Side-chain replacements in an antibody Fv against an ArsR family regulator

The target is a bacterial ArsR family transcriptional regulator: MTNTLNSIFQALSDPTRRRILQMLNEGDKSAGEIASAFHISAPSVSHHLSVLKNANLVTTTRIGQSIVYSLNTTVMQELLGVMMELFKVDKSTSDPSTFDAGETTDERESNANDTL

The starting Fv, numbered sequentially along each chain (H: heavy, L: light; target residues take no prefix), is: VH: EVQLVQSGAEVKKPGESLKISCKGSGYSFDIYLVAWVRQMPGKGLEWMGMIDFFDSDTRYSPSFQGQVTISADKSITTAYLQWSSLKASDTAMYYCARNDGLKDDGLAYWGQGTLVTVSS VL: DIVMTQTPLSSPVTLGQPASISCRSSQSLLSSNGDTYLSWLQQRPGQPPRLLIYKVSNRASGVPDRFSGSGAGTDFTLKISRVEAEDVGVYYCMQDGQDPDTFGGGTKVEIK

Predicted structure:
């Protein structure tokens, strides 16, 4: 858990990687689609995706000849639980993170099927 | 430009082992797939399987599962196709092919082929 | 396995005339992402295969515009609007939407 948590925090420390995760929250993307959205070099995209995959924040599948990236929602839920335990916050309404719930792009995805 | 250069033609006897190679160059992006395709003399194309070059995950056609091993050495951008015991029916041309990795454009790059002849 | 059936087996054509090659799949090639995973390959005599068309109708880099692909679902067509001598060879359709990837049996285009 500690090594996994450290790698998750390292992965999340970079603003480009956080934007990649937000993009994947809206729908699955190929490496090429991600590279196009950020106008960064191909080696930089590969590095960011490697860091995210090593932290288990994303998963991959094959579609055609493409490798398609998806958000790992299980790890995201585990991270939230660890953060609550770390700060000794029970899951009550007084938790500042619970005040943010419900109006994110996640709600849009759960109601709409697809933003791709 | 991506280039795939395969190892040279092989003449083997039944029961011998063989490992043929497919070396990529001209491209630094490391998220791509490499497929192996067989063409028996005078016949069409058959997909044997592929390797995800980024995480070394392999997939095989059911017809080739257990018959060959697909592997890669990422440090030299090389994919391999390997037999532990060749049969005369393995006589064929073998191609490697790969996608671009950044584009969704199918098997865009093909090697020159490796002719494998298995006869006594 | 998805079976890919090509017709005709052989297509002798006169230089400058059109050619049309049909491919039928045993199942729809439409993926859940909305793309259809049907490619066309050309294999000139003594050469490796070359990608011509991907995802039904998209020409690969360096492919002349006399090559066009069309179709949907299970029925697909490759057209060569004006056959040139360099177009002689065997043409294969290929699906890569489901493992294992599978090929049609090929159509030989030759000049008569």
């Amino acid at each position: 858990m500690t090594n996994t948590l450290n790698s998750i925090f390292q992965a999340l420390s970079d603003p480009t990687r956080r934007r990649i995760l937000q993009m994947l929250n809206e729908g699955d993307k190929s490496a090429g689609e991600i590279a196009s959205a950020f106008h960064i070099s191909a080696p930089s995209v590969s590095h960011h995706l490697s860091v995210l995959k090593n932290a288990n924040l994303v998963t991959t599948t094959r579609i055609g000849q493409s490798i398609v990236y998806s958000l790992n929602t299980t790890v995201m839920q585990e991270l939230l639980g660890v953060m609550m335990e770390l700060f000794k916050v029970d899951k009550s309404t007084s938790d500042p993170s619970t005040f943010d719930a419900g109006e994110t792009t996640d709600e849009r995805e759960s109601n709409a099927n697809d933003t791709l | 430009e991506v280039q795939l250069v395969q190892s040279g033609a092989e003449v083997k006897k039944p029961g011998e082992s063989l490992k043929i190679s497919c070396k990529g160059s001209g491209y630094s992006f490391d998220i791509y797939l490499v497929a192996w395709v067989r063409q028996m003399p005078g016949k069409g194309l058959e997909w044997m399987g592929m390797i995800d070059f980024f995480d070394s995950d392999t997939r095989y056609s059911p017809s080739f599962q257990g018959q060959v091993t697909i592997s890669a050495d990422k440090s030299i951008t090389t994919a391999y196709l390997q037999w532990s015991s060749l049969k005369a029916s393995d006589t064929a041309m073998y191609y490697c092919a790969r996608n671009d990795g950044l584009k969704d454009d199918g098997l865009a790059y093909w090697g020159q082929g490796t002719l494998v002849t298995v006869s006594s | 396995d998805i079976v890919m059936t090509q017709t005709p087996l052989s297509s002798p054509v006169t230089l400058g005339q059109p050619a049309s090659i049909s491919c039928r799949s045993s199942q729809s090639l439409l993926s859940s992402n909305g793309d259809t995973y049907l490619s066309w390959l050309q294999q000139r005599p003594g050469q490796p295969p070359r990608l011509l068309i991907y995802k039904v109708s998209n020409r690969a880099s360096g492919v002349p515009d006399r090559f066009s692909g069309s179709g949907a679902g299970t029925d697909f067509t490759l057209k060569i609007s004006r056959v040139e001598a360099e177009d002689v060879g065997v043409y294969y359709c290929m699906q890569d939407g489901q493992d294992p990837d599978t090929f049609g049996g090929g159509t030989k285009v030759e000049i008569k």

All structures here are computer models, and the effects on binding are predicted from them rather than measured.

Problem. What does changing L:aspartate 99 to glutamate do to the starting design?

Solution. The mutant is predicted to bind better and becomes the template, the design on which further replacements are made. L:Asp99 forms a salt bridge with Arg62. L:Glu99 keeps the bridge and also rests against the arginine, so its extra methylene probably improves the fit while preserving the charge.

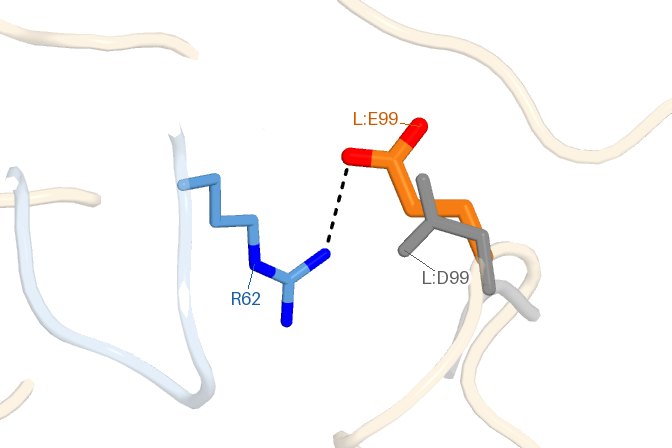
L:aspartate 99 to glutamate beside Arg62, with the old side chain gray, the new one orange and the target blue. Each close-up shows one of several predicted models, with close polar atoms joined by dashes; the text counts only contacts that most of the models share.

Problem. How does the template respond to H:phenylalanine 54 to valine?

Solution. The modelled interaction gets stronger, and this mutant is the new template. Both side chains touch Ser50. Elsewhere, H:Ile31 gains contact with Val45 and H:Leu102 with Gly32, while H:Phe29, H:Leu33 and H:Asp52 each lose a partner. The smaller valine may let the heavy-chain loops settle more comfortably.

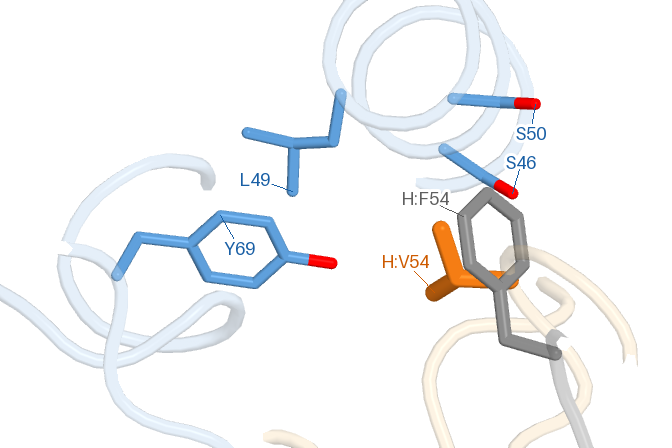
H:phenylalanine 54 to valine, with Ser46, Leu49, Ser50 and Tyr69.

Problem. What follows from combining H:isoleucine 31 to methionine with L:tyrosine 37 to histidine?

Solution. Predicted binding is about the same, so the template stays. H:Met31 retains Ala31, Val45 and Ser46 but misses Ala42, and L:His37 covers Ile63 and Gly64 as tyrosine does. Trading one hydrophobic chain for another and one ring for another seems to preserve both roles.

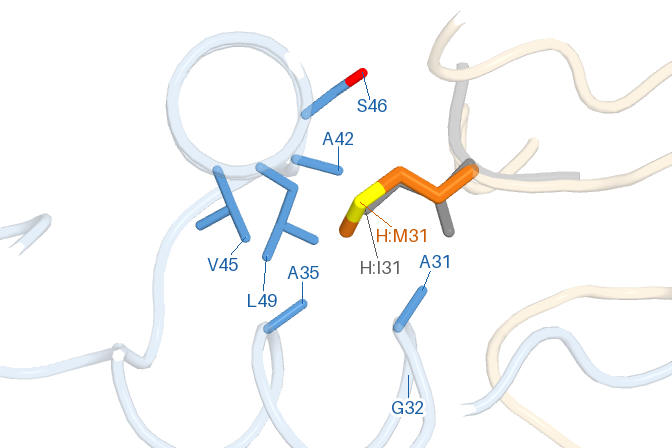
H:isoleucine 31 to methionine near Ala31, Ala42, Val45 and Ser46.

Problem. Does H:leucine 107 to phenylalanine help or hurt?

Solution. This mutant is expected to be a weaker binder and is set aside. Either residue lies against Gln65, and H:Leu33 gains contact with Arg62, so the contacts do not explain the loss. A rigid ring may fit here less easily than leucine.

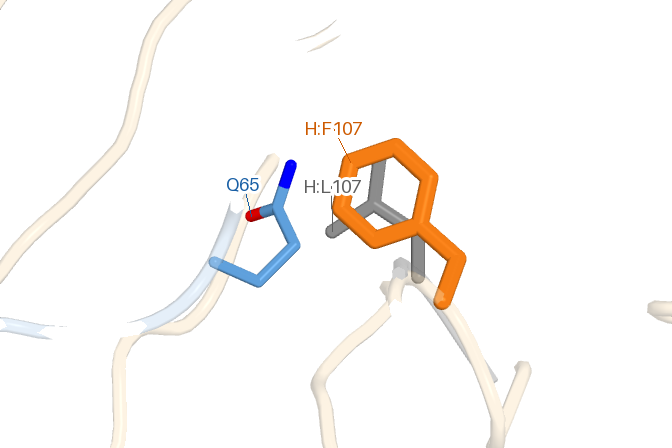
H:leucine 107 to phenylalanine beside Gln65.

Problem. What is the effect of H:aspartate 52 to arginine together with H:aspartate 104 to asparagine?

Solution. The mutant is predicted to bind more weakly and is not kept. Both aspartates only graze the target. H:Arg52 hydrogen-bonds to Thr60 and leans on Ile67, while H:Asn104 bonds to the backbone of Ile63 and Gln65. However, the pose shifts, and the first heavy-chain loop loses nonpolar contacts with Ala42, Val45 and Ile67. The new bonds may not repay that disturbance, though neither replacement can be blamed alone.

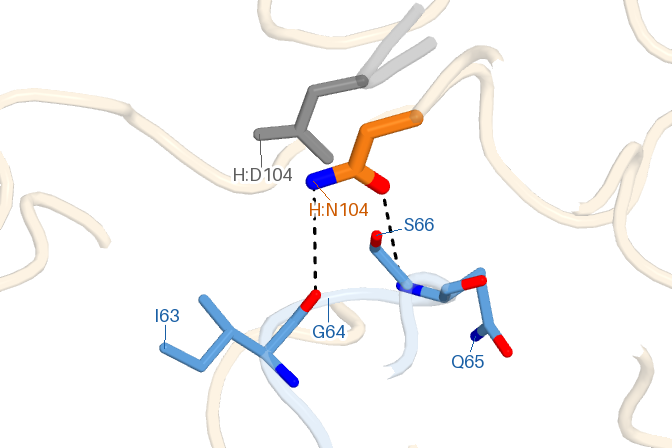
H:aspartate 104 to asparagine along Ile63, Gly64, Gln65 and Ser66.

Problem. How does H:aspartate 52 to serine fare alongside H:asparagine 99 to glutamine?

Solution. The modelled interaction gets weaker, leaving the template unchanged. H:Ser52 remains marginal to the interface. H:Gln99 keeps asparagine's hydrogen bond to the Gln65 backbone and adds one to Ser66, but the backbone bond between L:Asp96 and Gly64 disappears, as does the contact of H:Ile31 with Val45. A local gain can come with losses elsewhere.

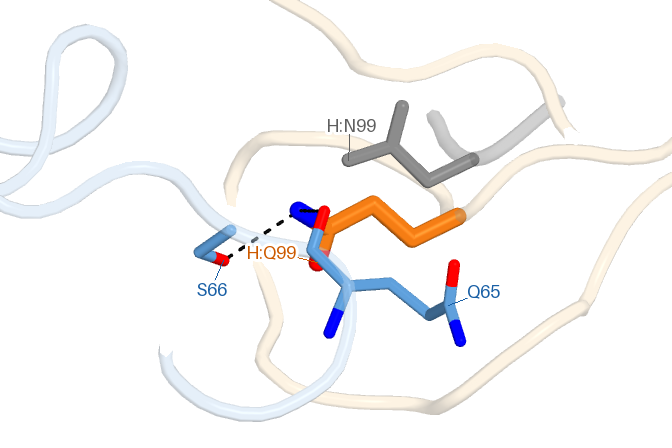
H:asparagine 99 to glutamine beside Gln65 and Ser66.

Problem. What happens with L:asparagine 33 to glutamine?

Solution. The mutant is predicted to bind about as well as the template, which is retained. The longer glutamine settles against Ile63, where asparagine hardly reaches. A polar amide probably gains little from meeting this hydrocarbon side chain.

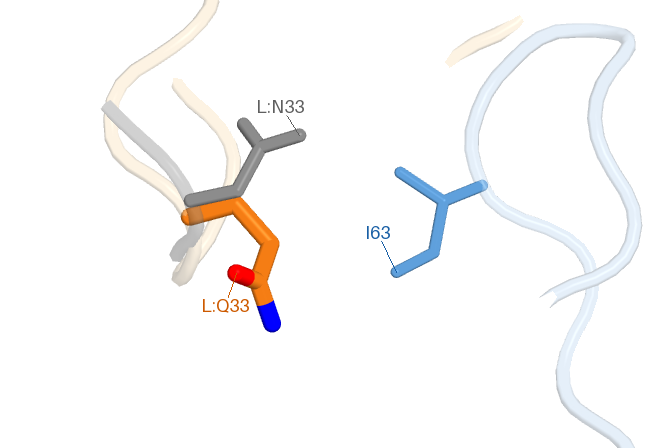
L:asparagine 33 to glutamine next to Ile63.

Problem. What comes of H:aspartate 30 to proline plus H:asparagine 99 to proline?

Solution. The modelled interaction is essentially unchanged, and neither proline is carried forward. H:Pro30 gives up the hydrogen bond to Ser46, and H:Pro99 still touches Gln65 but cannot donate a bond to its backbone. New contacts, H:Phe29 with Ser46 and H:Asp52 with Ile67, may compensate, as may stiffer loops.

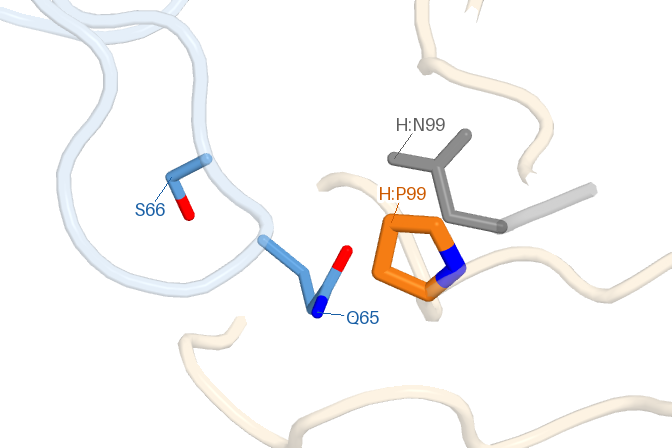
H:asparagine 99 to proline, with Gln65 and Ser66.

Problem. How do L:tyrosine 37 to methionine and L:glutamate 99 to tryptophan act together?

Solution. The mutant is predicted to bind worse, so the template stands. L:Met37 holds Ile63 but loses Gly64, and L:Trp99 only brushes Arg62, with no charge to form a salt bridge. Losing that bridge is a plausible cause, although the two replacements are not separated.

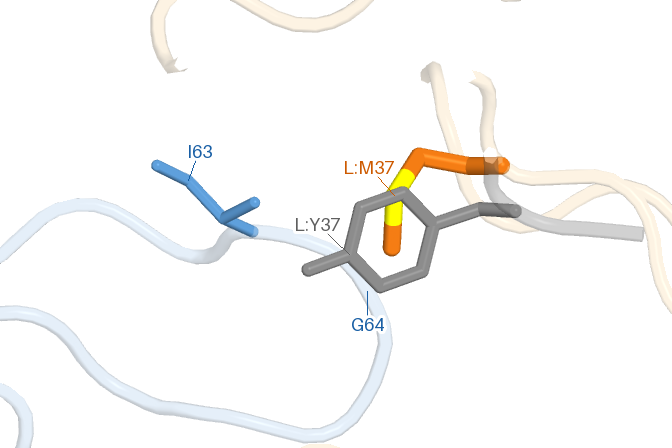
L:tyrosine 37 to methionine beside Ile63 and Gly64.

Problem. What results from H:serine 28 to methionine with H:aspartate 52 to glycine?

Solution. A weaker binder is expected, and both replacements are dropped. H:Ser28 skims Pro43, whereas methionine reaches Ala35 and Ala42. H:Gly52 makes no lasting contact, and L:Asp96 lets go of Gly64. Arginine, serine and glycine at H:52 all appear in mutants predicted to be weaker. This hints that aspartate matters, perhaps for loop shape or charge, but each comes with a second replacement.

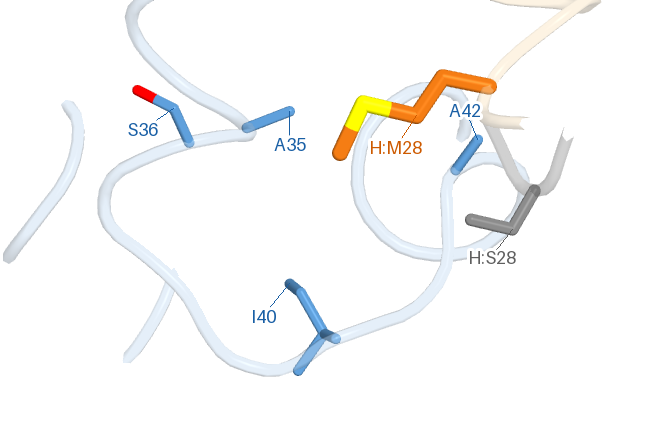
H:serine 28 to methionine near Ala35, Ser36, Ile40 and Ala42, with the old binder laid onto the new pose.

Problem. What does pairing H:phenylalanine 29 to serine with H:leucine 102 to tyrosine do?

Solution. This mutant is predicted to bind more tightly and becomes the template. H:Ser29 nearly loses phenylalanine's contact with Ala42, while H:Tyr102 extends leucine's contact with Gly32 to Ala35. H:Val54 also gains Ser46, and H:Asp104 hydrogen-bonds to Ser66. Glycine and alanine leave a flat patch of helix that plausibly suits a ring, though the credit belongs to the pair.

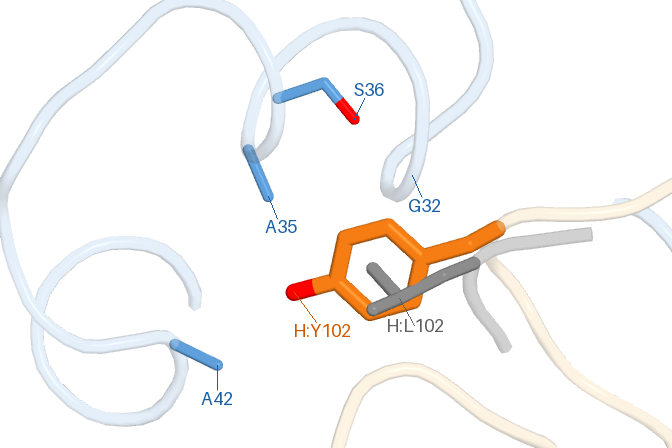
H:leucine 102 to tyrosine, with Gly32, Ala35, Ser36 and Ala42.

Problem. How does H:isoleucine 31 to phenylalanine compare with this template?

Solution. It is predicted to bind worse, so isoleucine stays. The ring keeps Ala31 and Ala42 and adds Ala35, Val45 and Ser46. Yet H:Asp30 loses its hydrogen bond to Ser46, and H:Val54 loses both Leu49 and its backbone bond with Ser50. The bulkier residue appears to make its contacts at its neighbours' expense.

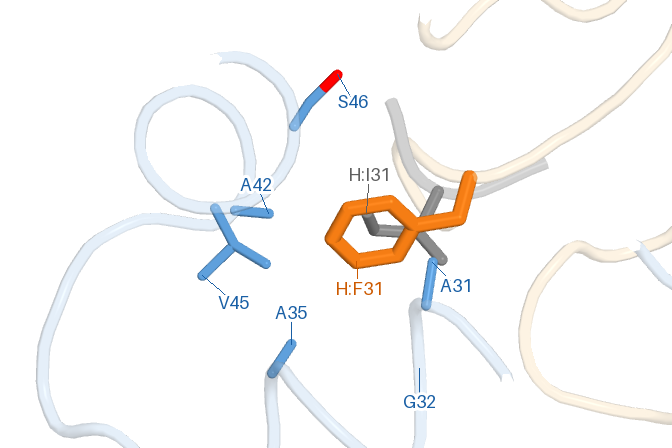
H:isoleucine 31 to phenylalanine among Ala31, Ala35, Ala42, Val45 and Ser46.

Problem. What is the effect of H:tyrosine 102 to asparagine?

Solution. The modelled interaction gets weaker, and the template keeps tyrosine. Where the ring covers Gly32 and Ala35, asparagine scarcely meets Gly32, and the adjacent backbone hydrogen bond between H:Gly101 and Gly32 is lost. This single replacement suggests that the ring both covers the helix and steadies its own loop.

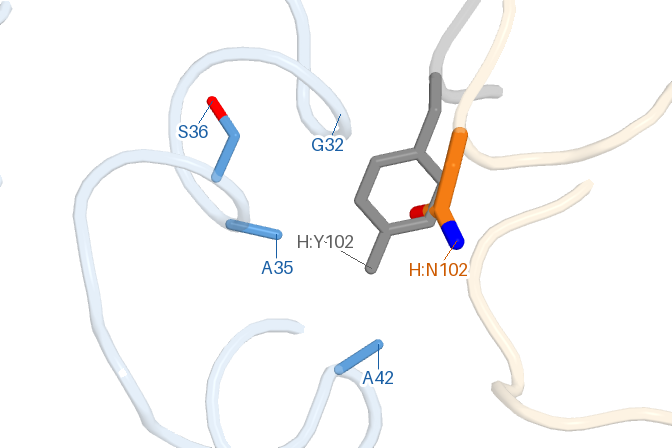
H:tyrosine 102 to asparagine near Gly32, Ala35, Ser36 and Ala42.

Problem. How does the template take H:leucine 107 to tyrosine?

Solution. The mutant is expected to be a weaker binder, so leucine remains. Tyrosine keeps the contact with Gln65 and adds a hydrogen bond to Arg62, but the bonds from L:Asp96 to Gly64, H:Asp104 to Ser66 and H:Val54 to Ser50 are lost. Since phenylalanine here is also predicted to bind worse, the space beside Gln65 probably suits leucine better than an aromatic ring, with or without a hydroxyl.

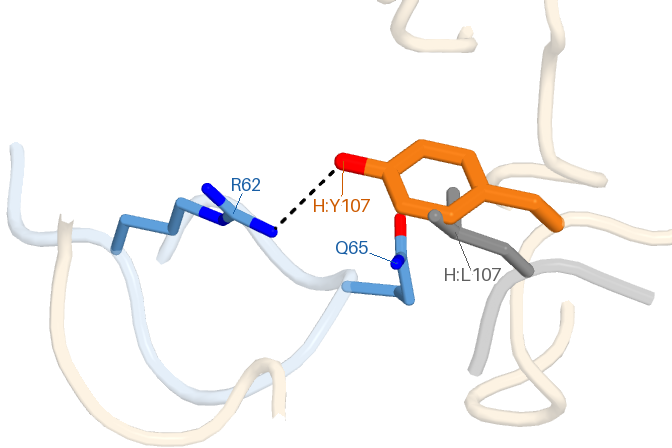
H:leucine 107 to tyrosine, with Arg62 and Gln65.

Problem. What happens when the replacement is H:tyrosine 102 to aspartate?

Solution. The mutant is predicted to bind more weakly and is discarded. Aspartate hydrogen-bonds to Ser30 and the backbone of Ala31 and Gly32, but leaves Ala35. The bonds linking H:Gly101 to Gly32, H:Val54 to Ser50 and H:Asp104 to Ser66 all go. Those losses probably outweigh the new bonds. As with asparagine, a short polar side chain seems unable to stand in for the ring.

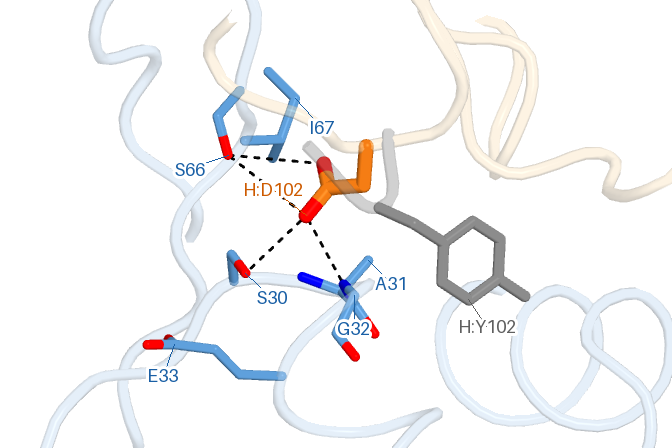
H:tyrosine 102 to aspartate near Ser30, Ala31, Gly32 and Glu33, with the old binder laid onto the new pose.

Problem. What does L:serine 31 to glycine do?

Solution. Predicted binding holds roughly steady, and the template keeps serine. L:Ser31 only grazes Ile63, and glycine has no consistent partner on the target. Removing a side chain at the rim of the interface apparently costs little.

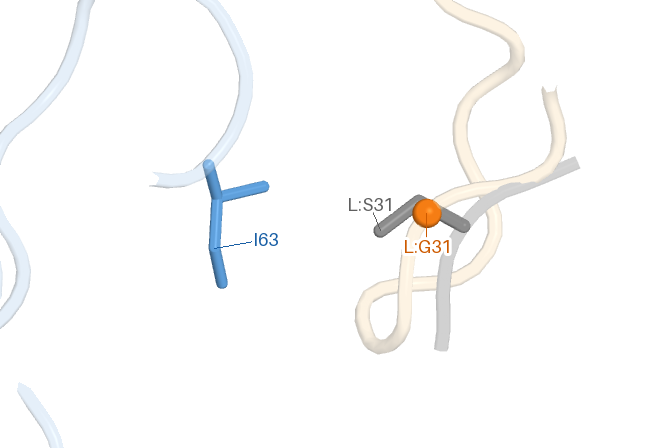
L:serine 31 to glycine near Ile63.

Problem. What follows from H:valine 54 to tyrosine?

Solution. The modelled interaction gets far weaker, and valine is retained. H:Val54 sits against Ser46 and Leu49 and makes a backbone hydrogen bond with Ser50. Tyrosine gives these up, lying farther along the helix against Ser50 and Lys53 and bonding to Asn54. H:Gly101 also loses its bond to Gly32. Valine is predicted to do better here than either phenylalanine or tyrosine, which suggests that a ring is too large for the loop to seat well against this helix.

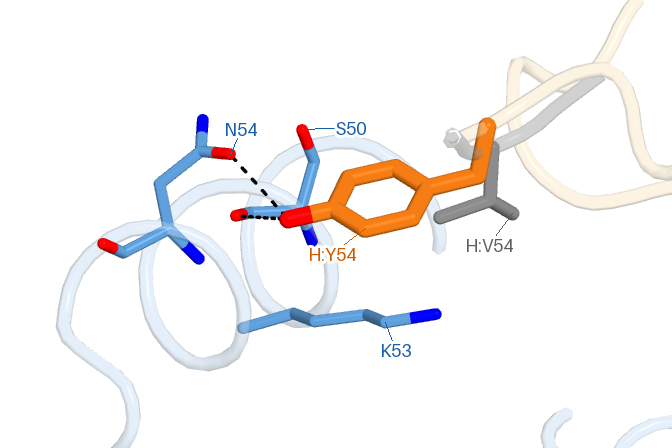
H:valine 54 to tyrosine beside Ser50, Lys53 and Asn54, with the old binder laid onto the new pose.

The best design overall carries L:aspartate 99 to glutamate, H:phenylalanine 54 to valine, H:phenylalanine 29 to serine and H:leucine 102 to tyrosine. It is predicted to bind far better than the starting Fv, and its interface is modelled with confidence. Its sequence is: VH: EVQLVQSGAEVKKPGESLKISCKGSGYSSDIYLVAWVRQMPGKGLEWMGMIDFVDSDTRYSPSFQGQVTISADKSITTAYLQWSSLKASDTAMYYCARNDGYKDDGLAYWGQGTLVTVSS VL: DIVMTQTPLSSPVTLGQPASISCRSSQSLLSSNGDTYLSWLQQRPGQPPRLLIYKVSNRASGVPDRFSGSGAGTDFTLKISRVEAEDVGVYYCMQDGQEPDTFGGGTKVEIK

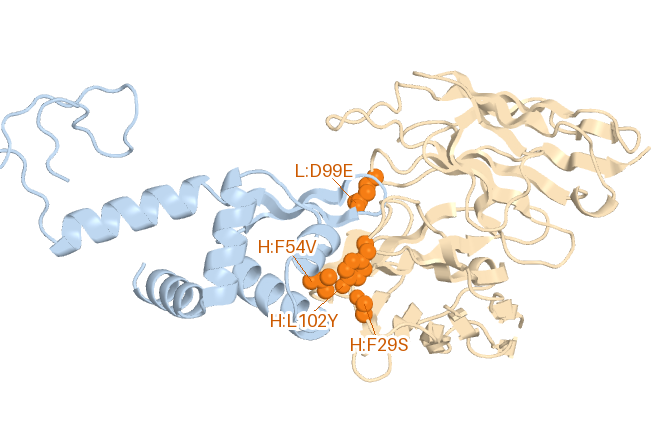
The whole final complex, with the target pale blue, the binder pale orange and the side chains that differ from the start as orange spheres.

Against the target's helices, the predictions favor side chains matched in size to the surface. H:54 suits a small hydrophobic residue such as valine beside Ser46 and Leu49. H:31 suits isoleucine, or perhaps methionine, near Ala31. H:102 suits a tyrosine ring over Gly32 and Ala35, which is modelled here together with serine at H:29.

Along the stretch from Arg62 to Ser66, the favored design is largely polar. L:Glu99 and L:Asp101 pair with Arg62, with glutamate preferred to aspartate at L:99. L:Asp96, H:Asn99 and H:Leu107 surround Gln65, H:Asp104 bonds to Ser66, and a ring at L:37 covers Ile63 and Gly64. Back on the helix, H:Asp55 and H:Asp57 form salt bridges with Lys53, though neither is tested by replacement.

The predictions argue against aromatic rings at H:31, H:107 and especially H:54, and against short polar residues at H:102. Less certainly, they argue against giving up the acids at L:99 and H:52. Small changes at L:31 and L:33 make little difference. Throughout, an added contact or hydrogen bond tends not to improve predicted binding when it displaces those that other residues already make.